Mutations at the interface of a nanobody designed against a YdeI/OmpD-associated protein

The target was a bacterial protein of the YdeI/OmpD-associated family, or possibly one domain of it. Its binding site combined a helix bearing both polar and hydrophobic side chains with neighbouring strands and lysine-bearing loops.

The target sequence was: MMTIYKFQAELEIIGINPFVALPIDILQHIFIDSGRKKSPIAICGQVNGNDYKQNLMFFKGNWRLYVNTTMLKNSPKRIGELVDFTIAYDLEPRMVKQPQVLSEALAKNLEAKEVFEQLTASKQLEINRYIARLKTDEAIERNVARAIGFLLGKNRFVGRDKP

The starting binder was a nanobody of 125 residues: QVQLQESGGGLVQAGGSLRLSCTTSGFTSNNYEISWFRQAPGEEREFVGAIFVAVGITYYADSVKGRFTISRDNAKNTFYLQMNSLKTEDTAVYYCAAKVQYRLTPTEPKIDEYWGQGTQVTVSS

Predicted starting complex, target first:
């Protein structure tokens, strides 16, 4: 069951990264709700009424909710603003949107697609996340080809011998 | 007013053990965390470990995990840092700190930080 907490917080910045600190009682509730005590902790909620998904991050003694421009428009320019939040532990698996190149490659190879769909959610995320982090079109295309070969049992990928 | 005082520092040989104490006063609720930090000369202050007091949850920096343990006196005035299997790299001034939730308004919790004065730990080879 997902408990939703409400709070206001002043937008702060460290380096170029806007963030808010959470109230200590809400942090403690999130630790209990999640059963987790280490960064990252997947969380979701609303910021000024707009939905977000994010990780609660620990760095050098501080737990922070980083507030990017997707969550709050022009956030680096709004330091000092009092912002309304809701927050809950995110019970759903952390989903990465499947890269389009990978989706297209799977659509063109039914055998690989069927293998992919039979993987656990964790293994599916592992593949999607790896491809999603690649920076160039060449790297994406090369590693999508490797992912298809892996699903067909032809090569290693993401540190695994087989699907 | 929240006050923190470290004690128990000293000289110890590598592989040895030492227990630091943080004597506390002035807390009005359980909505606080106690943290240990350390700072070697010429280096940034480094997080060591913390305890969230209301729930008893502890967590540690990777560099000390498995060697250091945070605990609390049953009288609830003293927090301990048990340091085992000490290395020369653990040489530093150790600080305890508290983050305390204070509500400035009914809708805006305020977190204040308090720091002790530090205690020297020296680990010789």
């Amino acid at each position: 069951m997902m408990t939703i907490y409400k709070f206001q917080a002043e937008l702060e910045i460290i380096g170029i990264n806007p963030f808010v600190a959470l109230p200590i009682d809400i942090l403690q509730h999130i630790f209990i709700d999640s059963g987790r005590k280490k960064s990252p902790i997947a969380i979701c909620g609303q910021v000024n009424g707009n939905d977000y998904k994010q990780n609660l991050m620990f760095f050098k003694g501080n737990w922070r909710l980083y507030v990017n421009t997707t969550m709050l428009k022009n956030s680096p320019k709004r330091i000092g603003e009092l912002v309304d939040f809701t927050i809950a532990y995110d019970l759903e698996p952390r989903m990465v949107k499947q890269p389009q190149v990978l989706s297209e490659a799977l659509a063109k190879n039914l055998e690989a697609k069927e293998v992919f769909e039979q993987l656990t959610a964790s293994k599916q995320l592992e593949i999607n996340r790896y491809i999603a982090r690649l920076k160039t079109d060449e790297a994406i295309e090369r590693n999508v080809a490797r992912a298809i070969g892996f699903l067909l049992g032809k090569n290693r990928f993401v540190g695994r011998d087989k699907p | 007013q929240v006050q923190l005082q470290e004690s128990g520092g000293g000289l110890v040989q590598a592989g040895g053990s030492l227990r630091l104490s943080c004597t506390t006063s002035g807390f009005t609720s359980n909505n606080y965390e106690i943290s240990w930090f350390r700072q070697a000369p010429g280096e940034e202050r480094e997080f060591v470990g913390a305890i969230f007091v209301a729930v008893g949850i502890t967590y540690y920096a990777d560099s000390v995990k498995g060697r250091f343990t945070i605990s609390r006196d049953n009288a609830k005035n003293t927090f301990y840092l048990q340091m085992n299997s000490l290395k020369t790299e653990d040489t530093a001034v150790y600080y305890c700190a508290a983050k305390v939730q204070y509500r400035l308004t009914p809708t805006e919790p305020k977190i204040d930080e308090y720091w002790g004065q530090g205690t020297q730990v020296t680990v010789s080879s």

All structures and binding effects described here came from computation, and none was measured. Residues are numbered sequentially along each chain, without an antibody numbering scheme. In the starting model, the nanobody's CDR2 loop lay against the target helix, CDR3 met the beginning of that helix, and framework residues covered target Phe58, Lys60 and Gly61. Each variant was made by mutating the best nanobody so far, called the working design.

The first mutation, Arg103→Tyr in CDR3, replaced a residue that formed a salt bridge with target Asp25. Predicted binding surpassed that of the starting design, and the variant became the working design. Tyr103 hydrogen-bonded to Asp25, suggesting that this acid did not need a charged partner. Elsewhere, binder Thr58 gained a backbone hydrogen bond to target Lys37, and binder Asp62 a salt bridge with target Lys38, so the benefit may have been partly indirect.

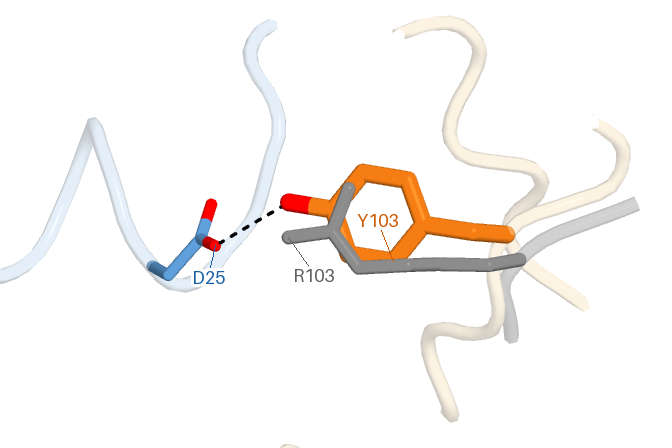
Arg103→Tyr beside target Asp25, with the old side chain gray, the new one orange and the target blue. In every panel, a dashed line is a polar contact in that particular model; the discussion ignores those that don't recur across predictions.

Val55→Asn altered a CDR2 residue that rested against target Gln28. The change was predicted to be strongly destabilizing for binding and was discarded. No reliable pose emerged, but the compact, β-branched shape of valine may have suited the helix surface better than asparagine did.

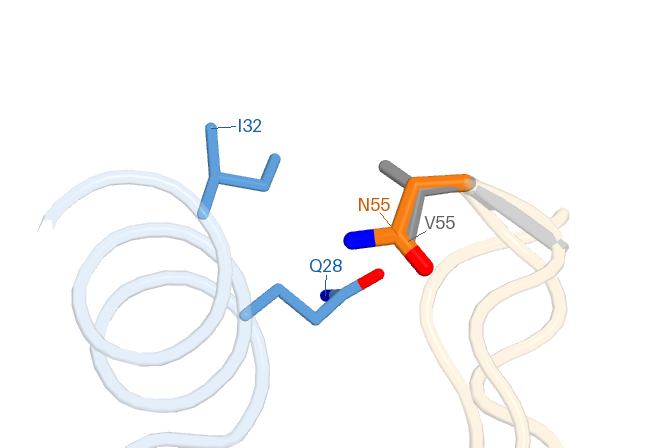
Val55→Asn, overlaid on the earlier pose, near target Gln28 and Ile32.

In CDR3, Lys99→Tyr replaced a side chain that hydrogen-bonded to target Asn62 and the backbone of target Gly61. With tyrosine, predicted binding weakened sharply, so lysine stayed. The nanobody could not be placed with confidence, perhaps because a rigid ring could not reproduce the bonds of a flexible, amine-tipped chain.

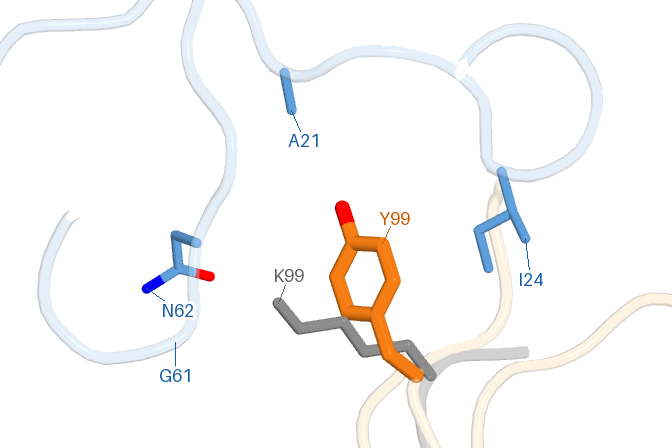
Lys99→Tyr, overlaid on the earlier pose, near target Ile24, Gly61 and Asn62.

Lys99→Ile removed the same bonds to the target loop with a smaller, aliphatic residue. Predicted binding trailed far behind that of the working design, and the mutation was dropped. Again no dependable pose was found, which pointed to loss of the amine, more than to ring bulk, as the likely cause.

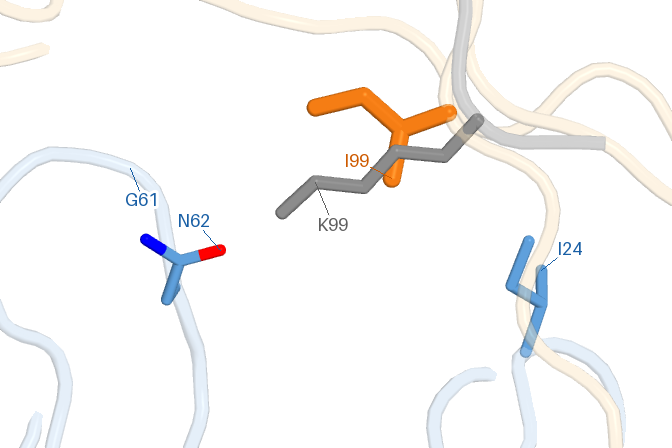
Lys99→Ile, overlaid on the earlier pose, near target Ile24, Gly61 and Asn62.

Ile57→Tyr changed a CDR2 residue that lay against target Ile32 and Lys37. It was computed to be highly destabilizing for binding and was not kept. The binding geometry was unresolved, although the ring may have been too large for the space between helix and loop.

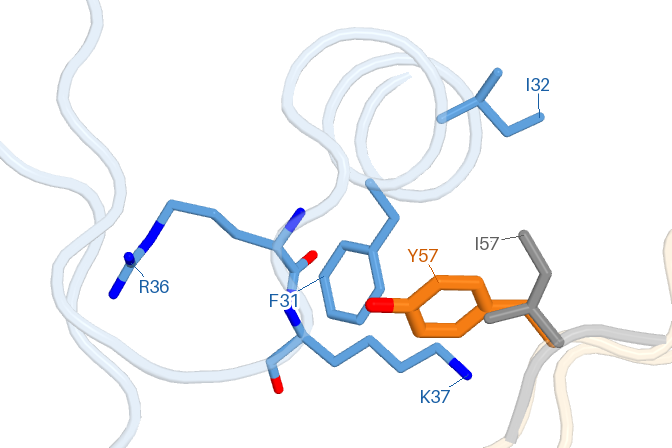
Ile57→Tyr, overlaid on the earlier pose, near target Phe31, Ile32 and Lys37.

Glu108→Arg and Pro109→Val were made together in CDR3, where the original residues touched target Leu82 and Pro23, respectively. With this pair, predicted binding improved, and both were carried forward. Those contacts persisted, while Arg108 also reached target Gln8 and formed a salt bridge with target Glu10. Replacing an acid with a base near Glu10 plausibly helped, but this variant could not separate the two contributions.

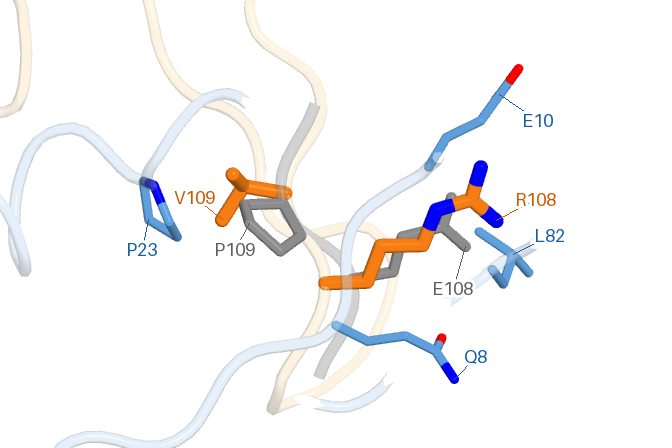
Glu108→Arg and Pro109→Val with target Gln8, Glu10, Pro23 and Leu82.

The next variant combined Lys99→Tyr with Thr107→Asp. Lys99 bonded to target Gly61 and Asn62, while Thr107, also in CDR3, contacted target Phe7 and shared a backbone hydrogen bond with target Gln8. Predicted binding fell far short of that of the working design, which was retained. No credible pose was obtained. Since Lys99→Tyr alone had done the same, the effect of the aspartate remained unknown.

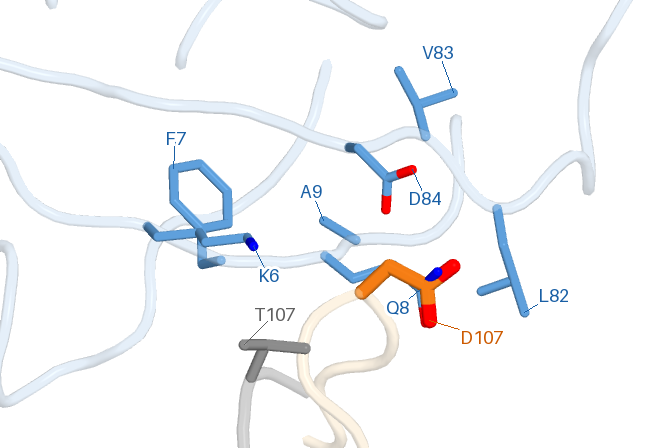
Thr107→Asp, overlaid on the earlier pose, near target Phe7, Gln8 and Leu82.

Glu33→Met affected a CDR1 residue that only grazed target Ile24. It was predicted to be neutral for binding and was not adopted. Methionine remained peripheral, brushing target Ile24 and Gly61. Elsewhere, gains such as contact between binder Phe52 and target Trp63 may have offset the loss of salt bridges to target Lys38 and Lys60.

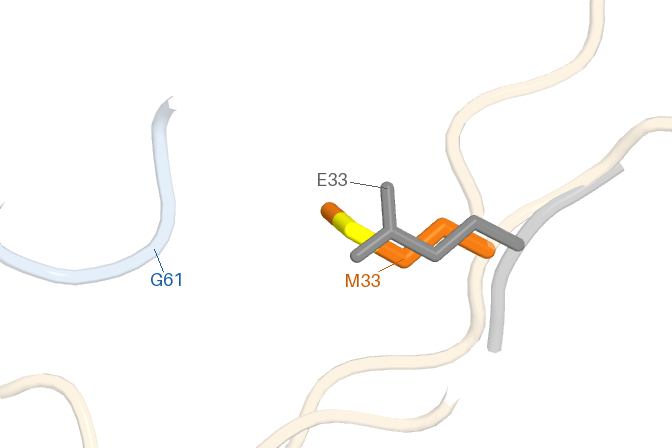
Glu33→Met near target Gly61.

Val55→Thr exchanged the CDR2 valine, which by then touched target Gln28 and Ile32. With threonine, modelled binding improved, and the mutation entered the working design. Thr55 still lay against Gln28 and hydrogen-bonded to it through both backbone and side chain. Threonine keeps the branched shape of valine while adding a hydroxyl, which may explain why it was favored when asparagine, also polar, was not.

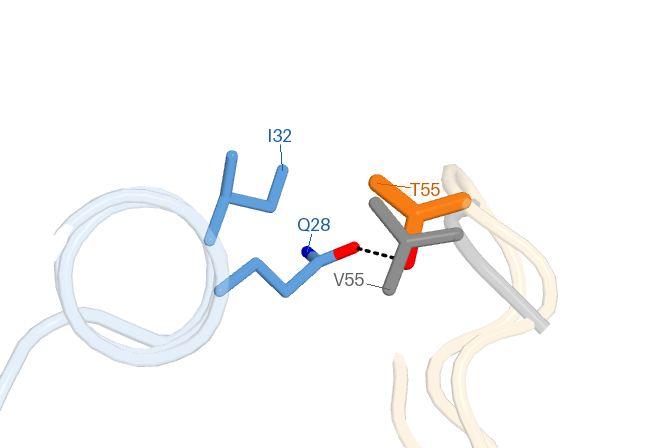
Val55→Thr with target Gln28 and Ile32.

Phe52→Thr replaced a CDR2 ring that spanned target Ile24, Leu27, Gln28 and Phe31. Predicted binding trailed that of the working design, so phenylalanine remained. Thr52 engaged only Gln28, and its new hydrogen bond there apparently did not compensate for uncovering the hydrophobic face of the helix.

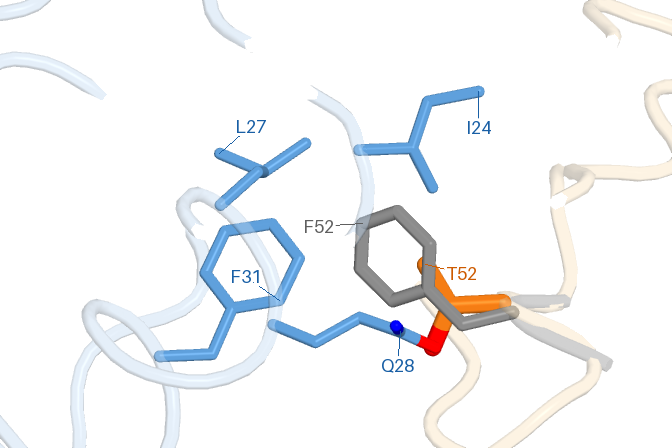
Phe52→Thr with target Ile24, Leu27, Gln28 and Phe31.

Tyr32→Ala in CDR1 was paired with Glu113→Trp in CDR3. The tyrosine scarcely reached target Ile24, and the glutamate had no persistent target partner. The pair was computed to be neutral for binding and was set aside. Ala32 stayed marginal and Trp113 only skimmed target Gly61 and Asn62, so both probably lay at the edge of the interface. Binder Lys99 lost its bond to Asn62 without evident net cost.

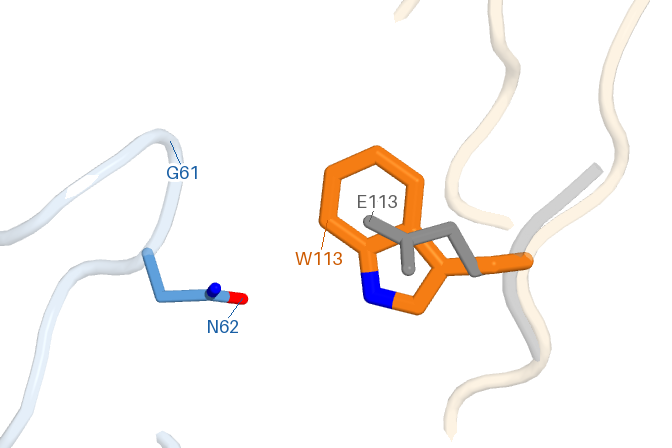
Glu113→Trp near target Gly61 and Asn62.

Ile57→Trp substituted the isoleucine lying against target Ile32 and Lys37. With tryptophan, predicted binding weakened greatly, and the variant was rejected. Trp57 still touched Lys37 but met target Phe31 in place of Ile32. Together with the tyrosine result, this suggested that large aromatic side chains fitted poorly here.

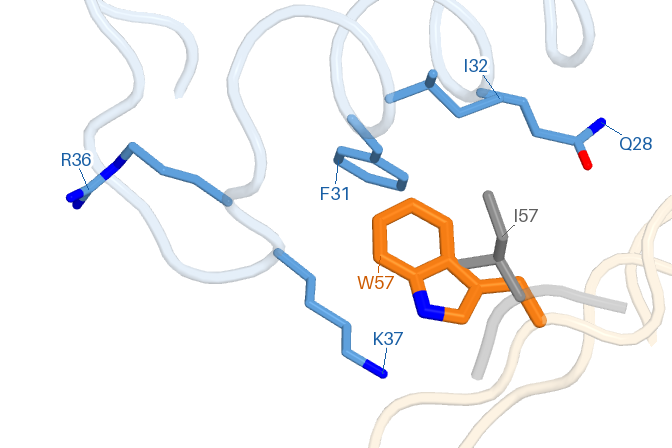
Ile57→Trp with target Phe31, Ile32 and Lys37.

Ala54→Lys lengthened a CDR2 residue in glancing contact with target Gln28. Predicted binding resembled that of the working design, which stayed unchanged. Lysine made the same faint contact, probably leaving its charge in solvent.

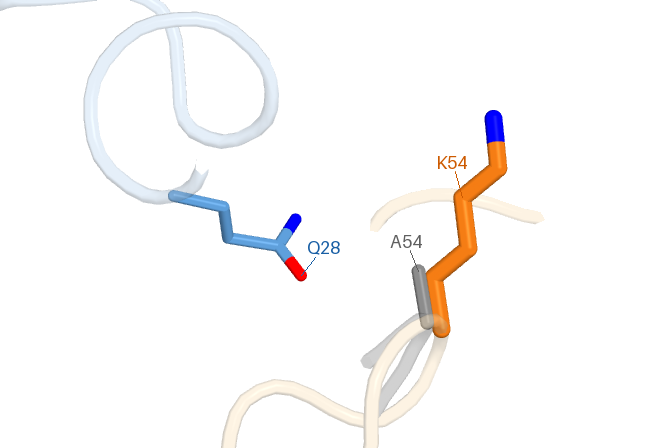
Ala54→Lys near target Gln28.

Phe52→Leu was combined with Glu113→Trp, replacing the ring on the target helix and a glutamate without a steady partner. The combination was predicted to be destabilizing for binding and was not retained. Leu52 kept target Gln28 and Phe31 but lost Ile24 and Leu27, while Trp113 settled against target Gly61. Leucine was the likelier cause, as Trp113 had appeared in a neutral variant, though neither mutation was tested alone.

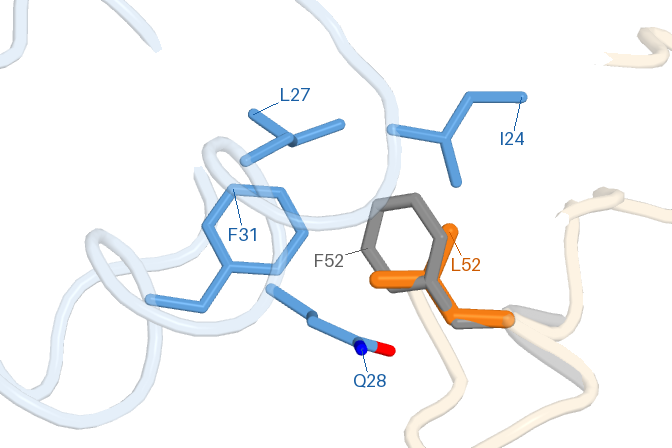
Phe52→Leu with target Ile24, Leu27, Gln28 and Phe31.

Arg108→Glu restored the original CDR3 residue at a stage when the arginine's only steady contact was target Leu82. With this reversal, predicted binding weakened severely, and arginine was kept. No trustworthy pose remained. Repulsion from target Glu10 was a possible cause, but the earlier salt bridge was no longer evident and glutamate had been tolerated alongside binder Pro109, so the contacts did not explain the size of the loss.

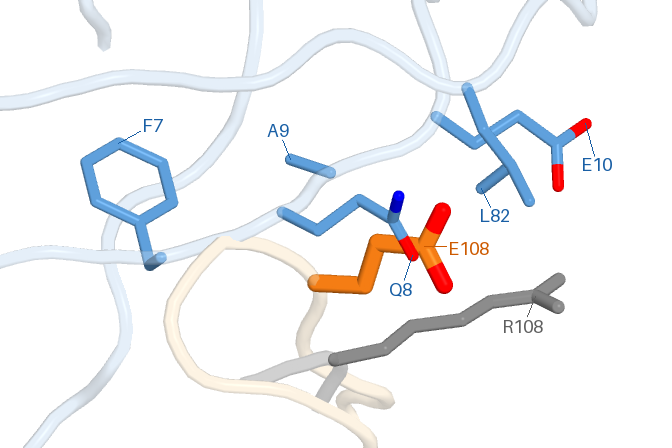
Arg108→Glu, overlaid on the earlier pose, near target Gln8, Glu10 and Leu82.

Phe52→Ile placed a branched aliphatic residue where the ring covered target Ile24, Leu27, Gln28 and Phe31. Predicted binding was close to that of the working design, which kept phenylalanine. Ile52 preserved all these contacts except Ile24. Unlike threonine and leucine, it still reached Leu27, suggesting that hydrophobic coverage mattered more than aromaticity.

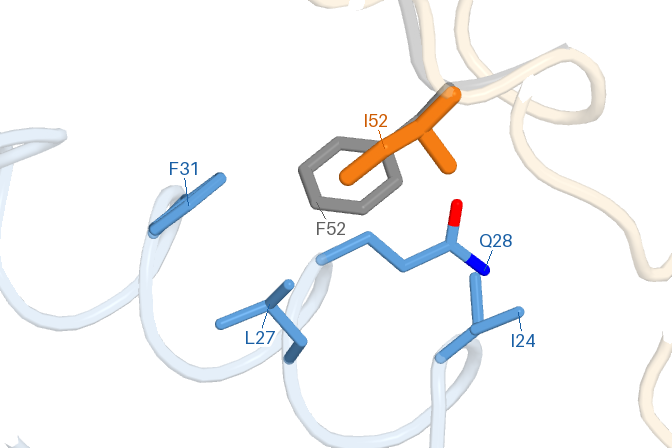
Phe52→Ile with target Ile24, Leu27, Gln28 and Phe31.

Tyr59→Gly in CDR2 was made with Thr107→Val in CDR3. The tyrosine lay among target Phe31, Lys37, Phe58 and Trp63 and hydrogen-bonded to Trp63, while the threonine engaged target Phe7 and Gln8. The pair was predicted to be strongly destabilizing for binding and was discarded. Val107 reproduced the threonine's contacts, whereas Gly59 made no lasting ones. Loss of the tyrosine was therefore the probable cause, although it was not isolated.

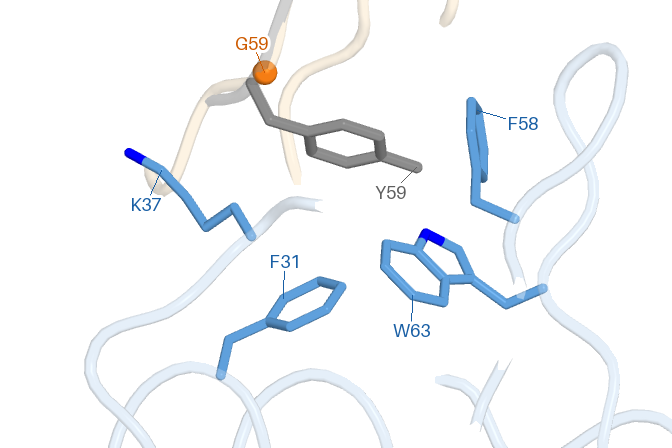
Tyr59→Gly with target Phe31, Lys37, Phe58 and Trp63.

The best design overall carried Val55→Thr, Arg103→Tyr, Glu108→Arg and Pro109→Val. Its predicted binding was far better than that of the starting nanobody, and its interface was modelled with confidence.

Its sequence was: QVQLQESGGGLVQAGGSLRLSCTTSGFTSNNYEISWFRQAPGEEREFVGAIFVATGITYYADSVKGRFTISRDNAKNTFYLQMNSLKTEDTAVYYCAAKVQYYLTPTRVKIDEYWGQGTQVTVSS

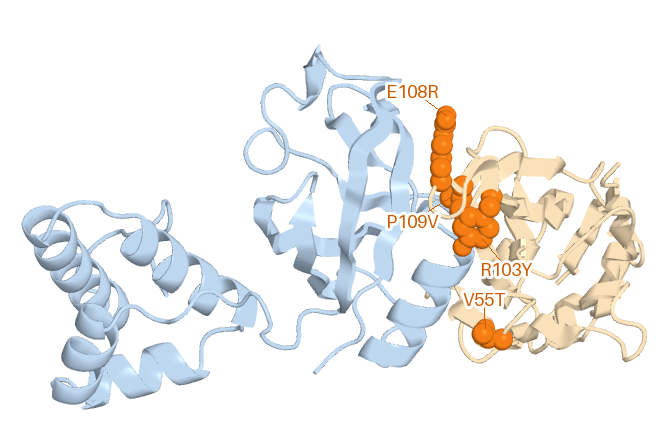
The final complex, with the target pale blue, the binder pale orange and side chains that differ from the start as orange spheres.

Taken together, the predictions favored a binder that covered the target helix with closely fitting hydrophobic residues and supplied polar partners around it. In CDR2, this meant phenylalanine or isoleucine at position 52, a small, branched hydrogen-bonding threonine at 55 against target Gln28, isoleucine at 57, and probably tyrosine at 59 among the target's aromatic residues. In CDR3, they favored lysine at 99 for the target's Gly61 loop, tyrosine at 103 for target Asp25, and arginine at 108 together with valine at 109. Binder Gln101 bonded to the start of the helix, and framework Glu44 and Asp62 paired with target lysines, although none of these was varied.

The predictions disfavored large aromatics at binder position 57, asparagine at 55, threonine at 52, tyrosine or isoleucine at 99, and a return to glutamate at 108. Mutations at the peripheral positions 32, 33, 54 and 113 offered no predicted gain.